Scientist: The target is a phosphohistidine phosphatase from Cytophagales: MARWLYLMRHAQSAERQSGQHDKDRDLTGTGMKEAATIGHFLKKNNYDVDLIVSSAAKRAESTARLVHGILNLKTEIHVEESLYEASVRNLLELTCGLDDGFKNILLIGHNPYISYFAELLTKAEIGSMATAGLVSIQFEISKWAEVTEGSGSFENYIHPSIIE

The starting nanobody, numbered sequentially along its chain, is: QVQLVESGGGLVQAGGSLRLSCAASGRISTANFMGWFRQAPGKERESVAAIIGRRDTLHYADSVKGRFTISRDNSKNTVYLQMNSLKPEDTAVYYCAAQGFEDGDPLRLEEYWGQGTQVTVSS

Folding the sequences together gives this model.
Amino acid sequence: MARWLYLMRHAQSAERQSGQHDKDRDLTGTGMKEAATIGHFLKKNNYDVDLIVSSAAKRAESTARLVHGILNLKTEIHVEESLYEASVRNLLELTCGLDDGFKNILLIGHNPYISYFAELLTKAEIGSMATAGLVSIQFEISKWAEVTEGSGSFENYIHPSIIE
Amino acid sequence: QVQLVESGGGLVQAGGSLRLSCAASGRISTANFMGWFRQAPGKERESVAAIIGRRDTLHYADSVKGRFTISRDNSKNTVYLQMNSLKPEDTAVYYCAAQGFEDGDPLRLEEYWGQGTQVTVSS
């Protein structure tokens, strides 16, 4: 039985303003367009997404809200505090702990670790993911706890420049 | 090393048709995409159409949807762009592009571009 993990880097974000905490940086106008472009691509091609898991950073939550709205998902976005500063190991641990009731999960995080994680799972050298970039990974597993290095099959890597 | 060779460009009247071909001269063992971009004078390069991923998800720019059709012949390692109902706004250099893993070395995602072919749509 296939499970799908979609790894997405948050969309383009404004530079940090004087006195602003990094966590509070939000999307630029370009970033909002990027997120919408990816959301519409997923909708047009009938991607099944059961749950969105987002970093607590404002830019990741805003990316998640745009995609969630375009896909018209019934499930609420799950904000995961540990994703904000997650290492590759943290990402693997989080993924292994995902609720098995959701088979198709979109995870929105940050470079460089989201890119390294995609490479860990697929054993493919994808490089640094673009803003709003999305790597689609298929697993032949019955439970998320079965996820390990190299256990995912690379399906595609979509980023706005391919489809804009 | 993979090389992309475009053909089929030219001059055509508005409402006419052209078929572009892009042949790959090597094997790409796991393709991320293969497709077409275009660049009109004074404008940024834009995506036109692509075949994406192992499931062959099709992408079309909104400006060409319903008029252009992308297809692939795996036996010839060739991607085609059938362009119907051409408009002057379609005038551009059309580039074939691909991204994937080379045969025998699946460790790194590589990107390949053709040299481009001119499409000119008159009045």

Every structure and binding outcome here is computed rather than measured.

What verdict would you give p.Phe33Tyr + p.Thr57Ala + p.Leu107Arg?

Colleague: Favourable; predicted binding goes up, making this the running best. Binder position 33 in CDR1 still rests against target Ile162, and the smaller Ala57 in CDR2 still meets target Phe41 and Asn45. Position 107 in CDR3 keeps its backbone hydrogen bond with target Glu125. Elsewhere, binder Arg55 reaches target Tyr47 and binder Leu58 bonds to target Asn45, though some other hydrogen bonds go. Alanine may let CDR2 settle closer, but no swap is isolated.

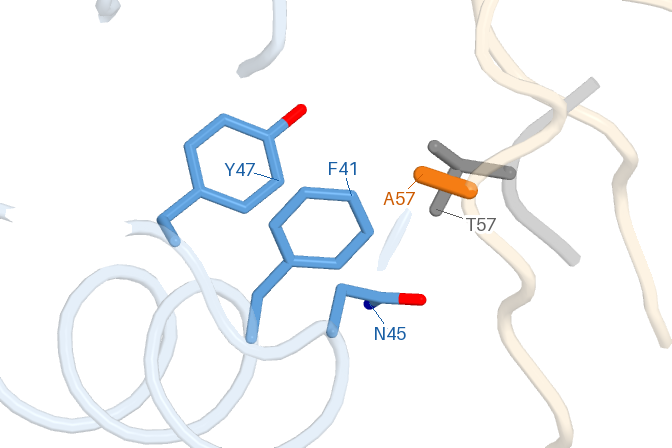
Close-up of p.Thr57Ala, with the old side chain gray, the new one orange, and target Phe41, Asn45 and Tyr47 blue. Dashes in these pictures mark polar contacts in a single prediction; the description keeps to bonds found in a majority of the models.

Scientist: In what direction, if any, would p.Thr30Val + p.Tyr33Lys + p.Leu58Asn move binding?

Colleague: Sharply downward in the prediction, with no reliable placement of the binder. Thr30 only grazes target Phe154, and Leu58 bonds through its backbone, which asparagine also has. I suspect Lys33, which replaces a ring against the target's hydrophobic Ile162 with a charged chain.

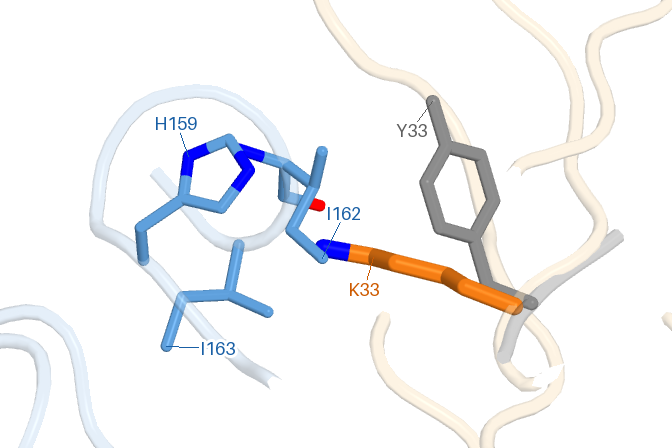
p.Tyr33Lys laid onto the earlier pose, near target His159, Ile162 and Ile163.

Scientist: Describe the change in predicted affinity from p.Tyr33Gln + p.Arg54Ile.

Colleague: Predicted affinity falls steeply, and no dependable complex emerges. Glutamine is a polar substitute for the ring against target Ile162, while isoleucine cannot form the salt bridge that Arg54 in CDR2 makes with target Glu155. Either loss could matter.

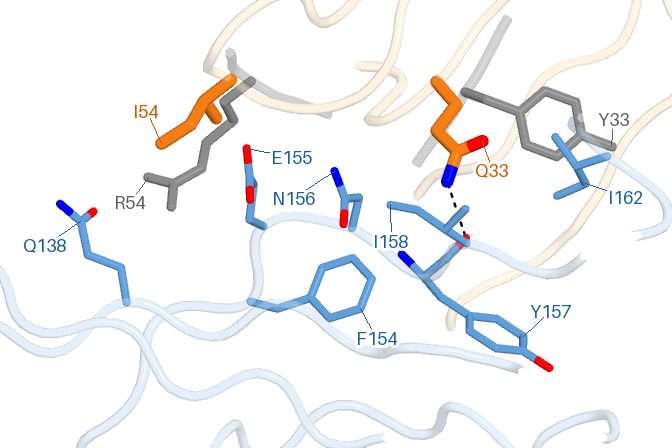
p.Arg54Ile and p.Tyr33Gln, with target residues including Phe154, Glu155 and Ile162.

Scientist: Is p.Ile28Thr + p.Asn32Tyr likely to strengthen binding?

Colleague: Yes, by the prediction, and it becomes the running best. Neither residue at CDR1 position 28 touches the target steadily. Tyr32 loses asparagine's hydrogen bond to the backbone of target Tyr157, but still lies against target Phe154, Asn156 and Tyr157, where a broad ring plausibly fits better. Binder Arg55 gains a hydrogen bond to target Tyr6, and binder Arg54 trades its salt bridge for a bond to the target's Phe154 backbone.

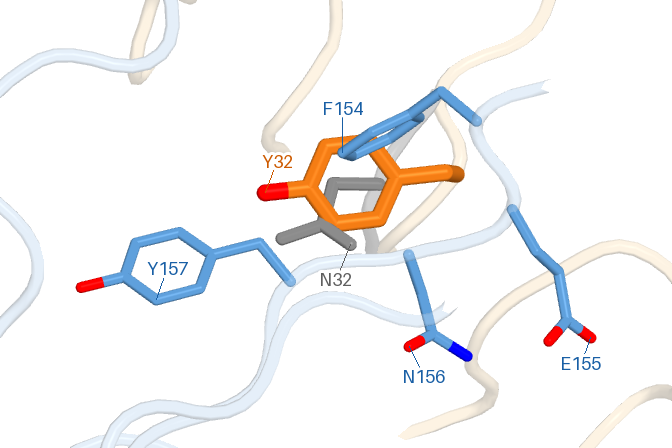
p.Asn32Tyr beside target Phe154, Glu155, Asn156 and Tyr157.

Scientist: How would you judge p.Arg55Val + p.His59Leu?

Colleague: Very unfavourable; predicted binding drops and the pose becomes uncertain. In CDR2, Arg55 lies against target Trp4 and Tyr47, bonds to Tyr6 and pairs with the negative Glu155. Valine has neither the reach nor the charge. Leucine also removes His59's hydrogen bond to the backbone of target Ile163.

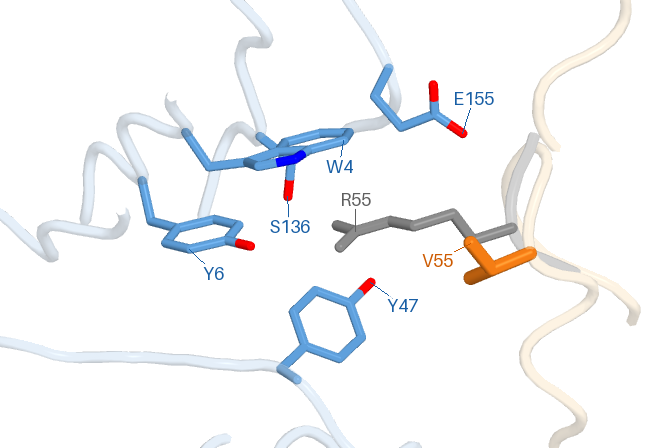
p.Arg55Val among target Trp4, Tyr6, Tyr47 and Glu155.

Scientist: Which way would p.Arg54Pro + p.Asp56Gly + p.Phe101Leu move binding?

Colleague: Far downward, as modelled. Arg54 bonds to target Gln138, Ser153, Phe154 and Glu155, but proline, lacking both a backbone NH and a polar side chain, merely touches Glu155. Neighbouring Arg55 loses hydrogen bonds too. In CDR3, Leu101 keeps target Ala124 but loses Ile126 and Phe154. Position 56 has no steady contact either way.

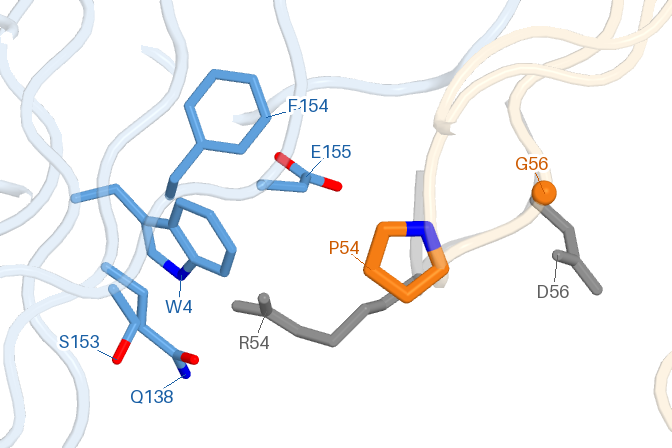
p.Arg54Pro and p.Asp56Gly near target Gln138, Ser153, Phe154 and Glu155.

Scientist: What happens to predicted affinity with p.Tyr33Glu + p.Leu58Lys + p.Leu109Ile?

Colleague: It falls heavily, leaving no trustworthy pose. Glu33 brings a charge to the spot facing target Ile162. Leu109 in CDR3 pairs backbones with target Glu125 and touches Ile126, a fit that isoleucine's earlier branching might disturb. Lys58 could in principle keep the backbone bond to target Asn45.

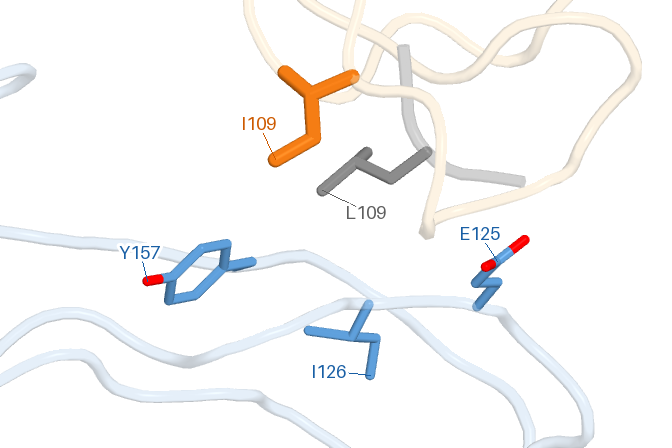
p.Leu109Ile beside target Glu125, Ile126 and Tyr157.

Scientist: Would p.Arg55Tyr + p.Leu58Ala be likely to strengthen binding?

Colleague: No, it probably weakens it greatly; the model finds no convincing complex. Tyrosine might seem suited to the target's aromatic Trp4, Tyr6 and Tyr47, but it cannot replace the salt bridge to Glu155. As Leu58 bonds through its backbone, losing Arg55 is the likelier cause.

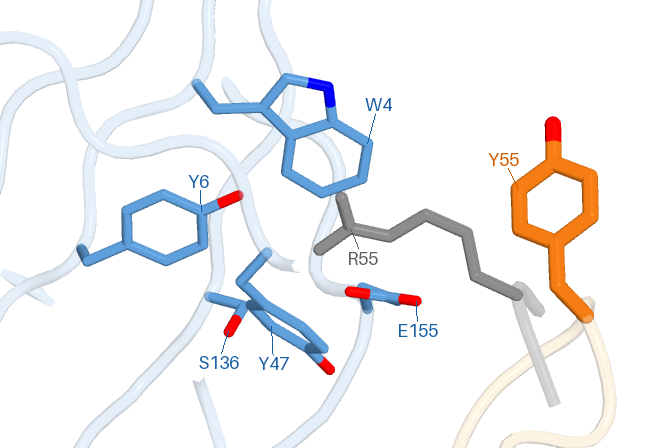
p.Arg55Tyr laid onto the earlier pose, among target Trp4, Tyr6, Tyr47 and Glu155.

Scientist: Your verdict on p.Gly53Tyr + p.Phe101Met?

Colleague: Strongly unfavourable; predicted binding goes down, with no settled pose. Gly53 in CDR2 just brushes target Glu155 and Asn156, perhaps leaving no room for a ring. Methionine stays hydrophobic but lacks the flat face that Phe101 offers target Ala124, Ile126 and Phe154.

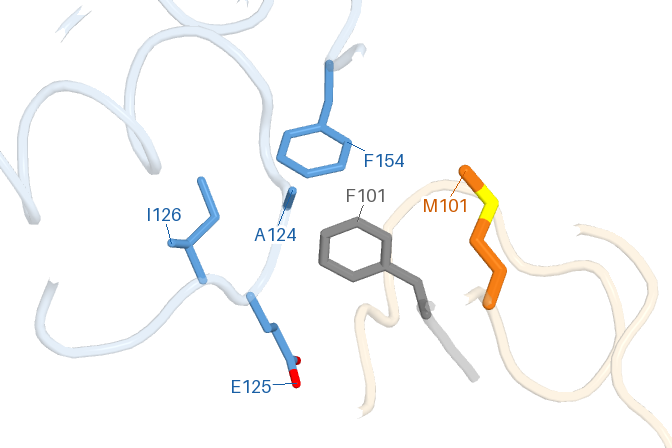
p.Phe101Met near target Ala124, Ile126 and Phe154.

Scientist: Where would p.Ile52Gly + p.Arg108Ser take binding?

Colleague: A long way down in the model, which cannot place the binder reliably. Ile52 in CDR2 nestles against target Phe41, Asn156 and Ile158, so glycine would presumably leave a hole on a largely hydrophobic patch. Serine also shortens the CDR3 side chain resting on target Glu125.

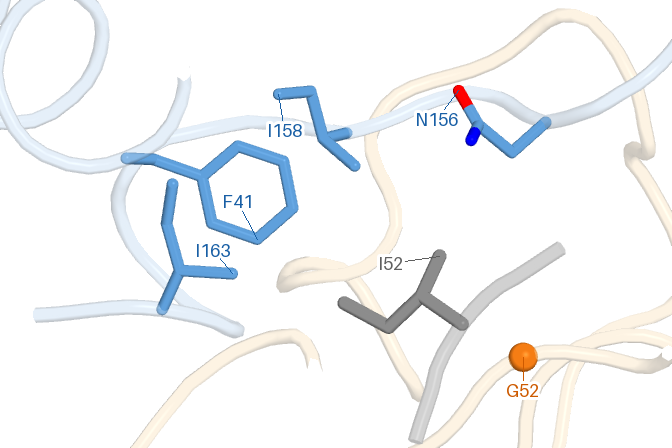
p.Ile52Gly laid onto the earlier pose, near target Phe41, Asn156 and Ile158.

Scientist: Describe the predicted affinity change for p.Ala57Ile + p.Pro106Arg + p.Arg107Leu.

Colleague: Predicted affinity falls a great deal, although binder Arg106 and Arg108 both gain salt bridges to target Glu125. Leu107 picks up target Phe154 but loses arginine's bond to the Thr122 backbone. Bulkier Ile57 loses target Phe41, and binder Arg54 and Arg55 lose their bonds to target Gln138 and Tyr6. The added charge pairs apparently cannot offset a less well seated CDR2.

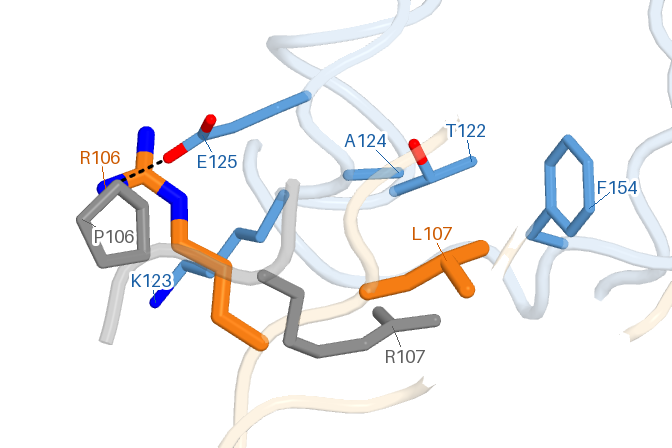
p.Arg107Leu and p.Pro106Arg along target Thr122 to Glu125, with Phe154.

Scientist: Is p.Arg55Val + p.Arg107Gln likely to improve binding?

Colleague: No, it probably weakens it severely, and the pose is unresolved. Gln107 could still pair backbones with target Glu125, but Val55 cannot span the target's aromatic cluster or match Glu155's charge. Valine fares just as poorly here with His59 intact, which points toward Arg55 without isolating it.

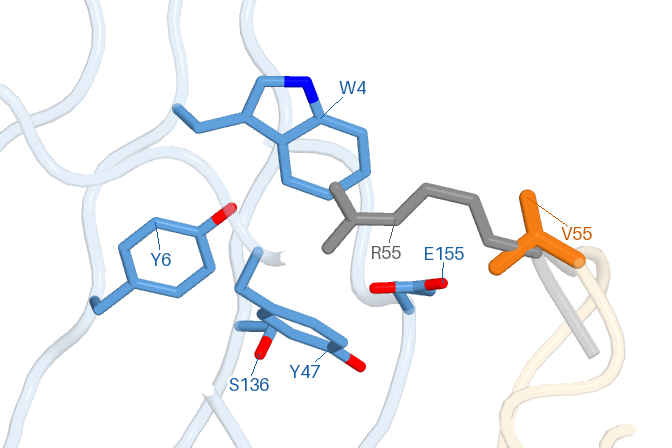
p.Arg55Val laid onto the earlier pose, beside target Trp4, Tyr6, Tyr47 and Glu155.

Scientist: What is the verdict for p.Ala57Thr + p.Glu102Ser + p.Arg107Leu?

Colleague: Unfavourable; predicted binding goes down by a lot. Two swaps restore starting residues. Thr57 touches the same target residues as alanine, Leu107 loses the bond to target Thr122, and CDR3 position 102 has no steady contact. Binder Asp62 gains a salt bridge to target Lys44, but binder Arg54 and Arg55 lose bonds to target Phe154 and Tyr6. Extra bulk at 57 may nudge CDR2, though these contacts hardly explain so large a fall.

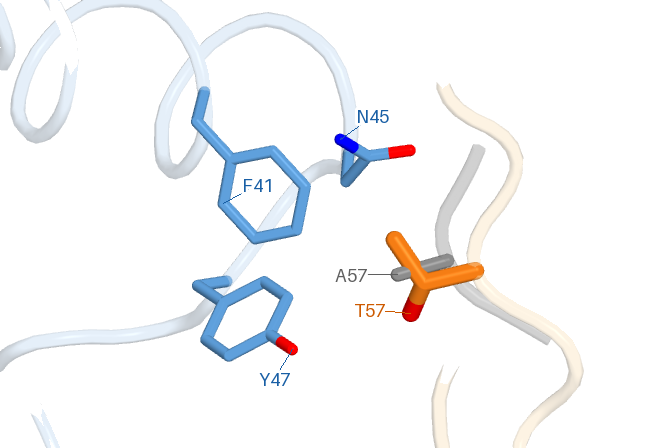
p.Ala57Thr against target Phe41, Asn45 and Tyr47.

Scientist: In what direction would p.Gly53Arg + p.His59Leu + p.Phe101Ser shift binding?

Colleague: Steeply downward, the prediction says, with no credible arrangement. Arginine may crowd glycine's spot beside target Glu155 and Asn156. Leucine cannot make histidine's hydrogen bond to target Ile163, and serine removes the ring covering target Ala124, Ile126 and Phe154. Any of these could contribute.

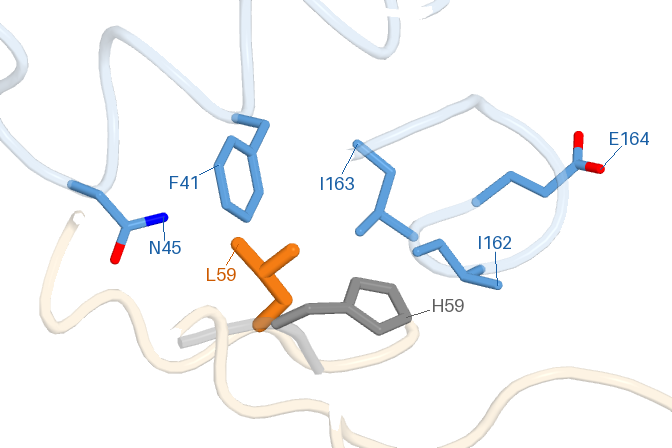
p.His59Leu laid onto the earlier pose, near target Ile162, Ile163 and Glu164.

Scientist: How does predicted affinity respond to p.Tyr33Gln + p.Gly53Asp + p.Arg54Tyr?

Colleague: It plunges, and the binder's position is left in doubt. Gln33 again removes the ring against target Ile162. Asp53 would put a negative charge near target Glu155, and rigid tyrosine seems unlikely to reproduce arginine's hydrogen bonds to target Gln138, Ser153 and Phe154.

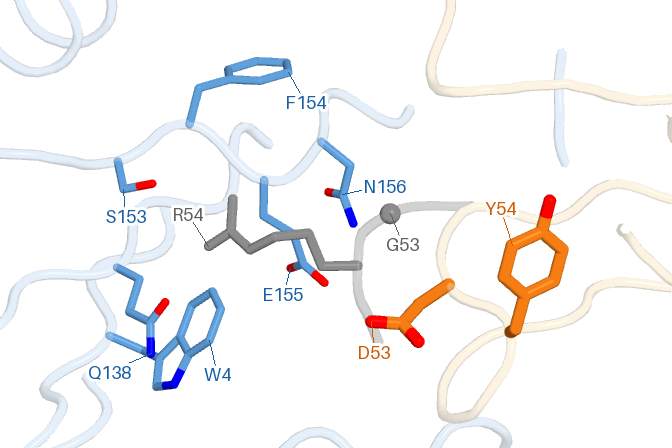
p.Arg54Tyr and p.Gly53Asp laid onto the earlier pose, near target Gln138, Ser153, Phe154 and Glu155.

Scientist: Is stronger binding likely with p.Tyr33Leu + p.Ala57Thr?

Colleague: No, much weaker binding is predicted, without a dependable pose. Earlier designs with Thr57 still dock against target Phe41 and Asn45, so suspicion falls on Leu33. Being hydrophobic may not be enough beside target Ile162; the position seems to need a ring.

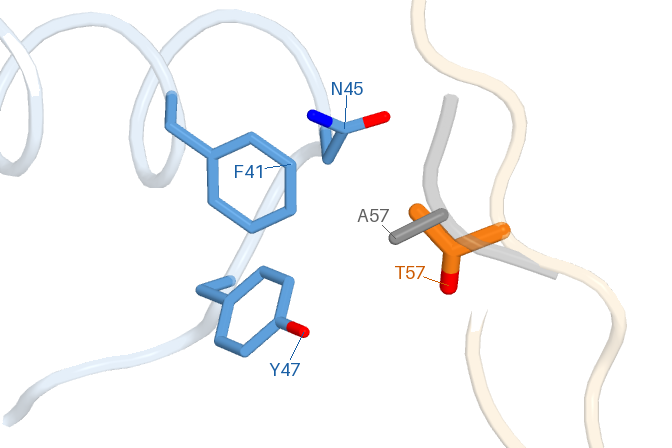
p.Ala57Thr near target Phe41, Asn45 and Tyr47.

Scientist: How would you rate p.Tyr32Asp + p.Leu109Val?

Colleague: Very unfavourable; predicted binding goes down and the binder adopts a different pose. Asp32 leaves target Phe154, Asn156 and Tyr157 for a salt bridge with Arg89. Val109 leaves target Glu125 and Ile126 for Ser87 and Arg89. The smaller side chains probably hold the original site poorly, and the new contacts don't compensate.

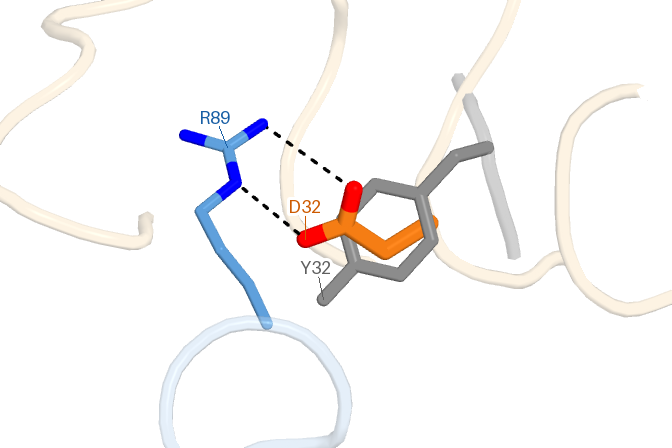
p.Tyr32Asp near target Arg89, with the old binder laid onto the new pose.

Scientist: Which way, if any, would p.Gln99Ile + p.Glu110Tyr move binding?

Colleague: Upward in the prediction, so it becomes the running best. Both sit in CDR3. Gln99 grazes target Tyr157, His159 and Ile162, whereas Ile99 brushes only Ile162; position 110 has no steady contact before or after. Binder Tyr33 gains a hydrogen bond to the Ile162 backbone, and binder Pro106 reaches target Lys123 and takes over the Glu125 backbone pairing from Arg107, which also loses its bond to target Thr122. The swaps may reshape the loop, but their own contacts don't explain the gain.

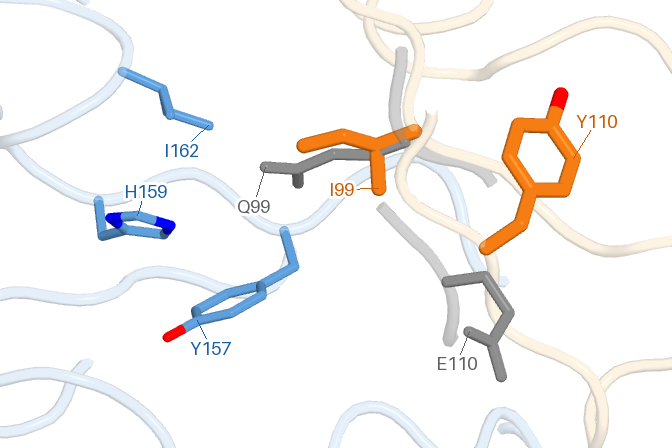
p.Gln99Ile and p.Glu110Tyr, with target Tyr157, His159 and Ile162.

Scientist: Which design is best overall?

Colleague: That last candidate, which has a confidently modelled interface and is predicted to bind far better than the start. It carries p.Ile28Thr + p.Asn32Tyr + p.Phe33Tyr + p.Thr57Ala + p.Gln99Ile + p.Leu107Arg + p.Glu110Tyr.

Its sequence is: QVQLVESGGGLVQAGGSLRLSCAASGRTSTAYYMGWFRQAPGKERESVAAIIGRRDALHYADSVKGRFTISRDNSKNTVYLQMNSLKPEDTAVYYCAAIGFEDGDPRRLYEYWGQGTQVTVSS

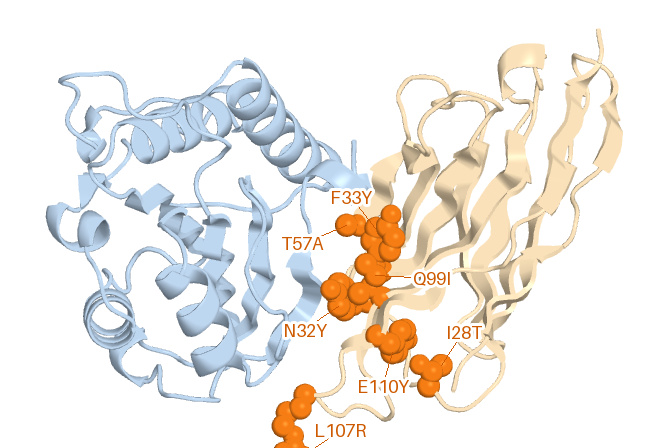
The whole final complex, with the target pale blue, the binder pale orange and side chains that differ from the start as orange spheres.

Scientist: So what does this target want from a binder?

Colleague: The predictions favour aromatic rings at binder position 32, against target Phe154 and Tyr157; at 33, against target Ile162; and at 101, against target Ala124 and Phe154. In CDR2 they favour hydrophobic Ile52 on target Phe41 and Ile158, small residues at 53 and 57, and His59 bonding to the target's Ile163 backbone. They also favour Arg54 for hydrogen bonds along the target strand around Phe154, and Arg55 for reaching the target's aromatic cluster while pairing with Glu155. CDR3 does best keeping Leu109 and a backbone pairing with target Glu125.

They disfavour removing those rings or CDR2 arginines, crowding the small positions, and gaining salt bridges at the expense of the existing fit. Since every candidate combines swaps, each single-position preference remains an inference.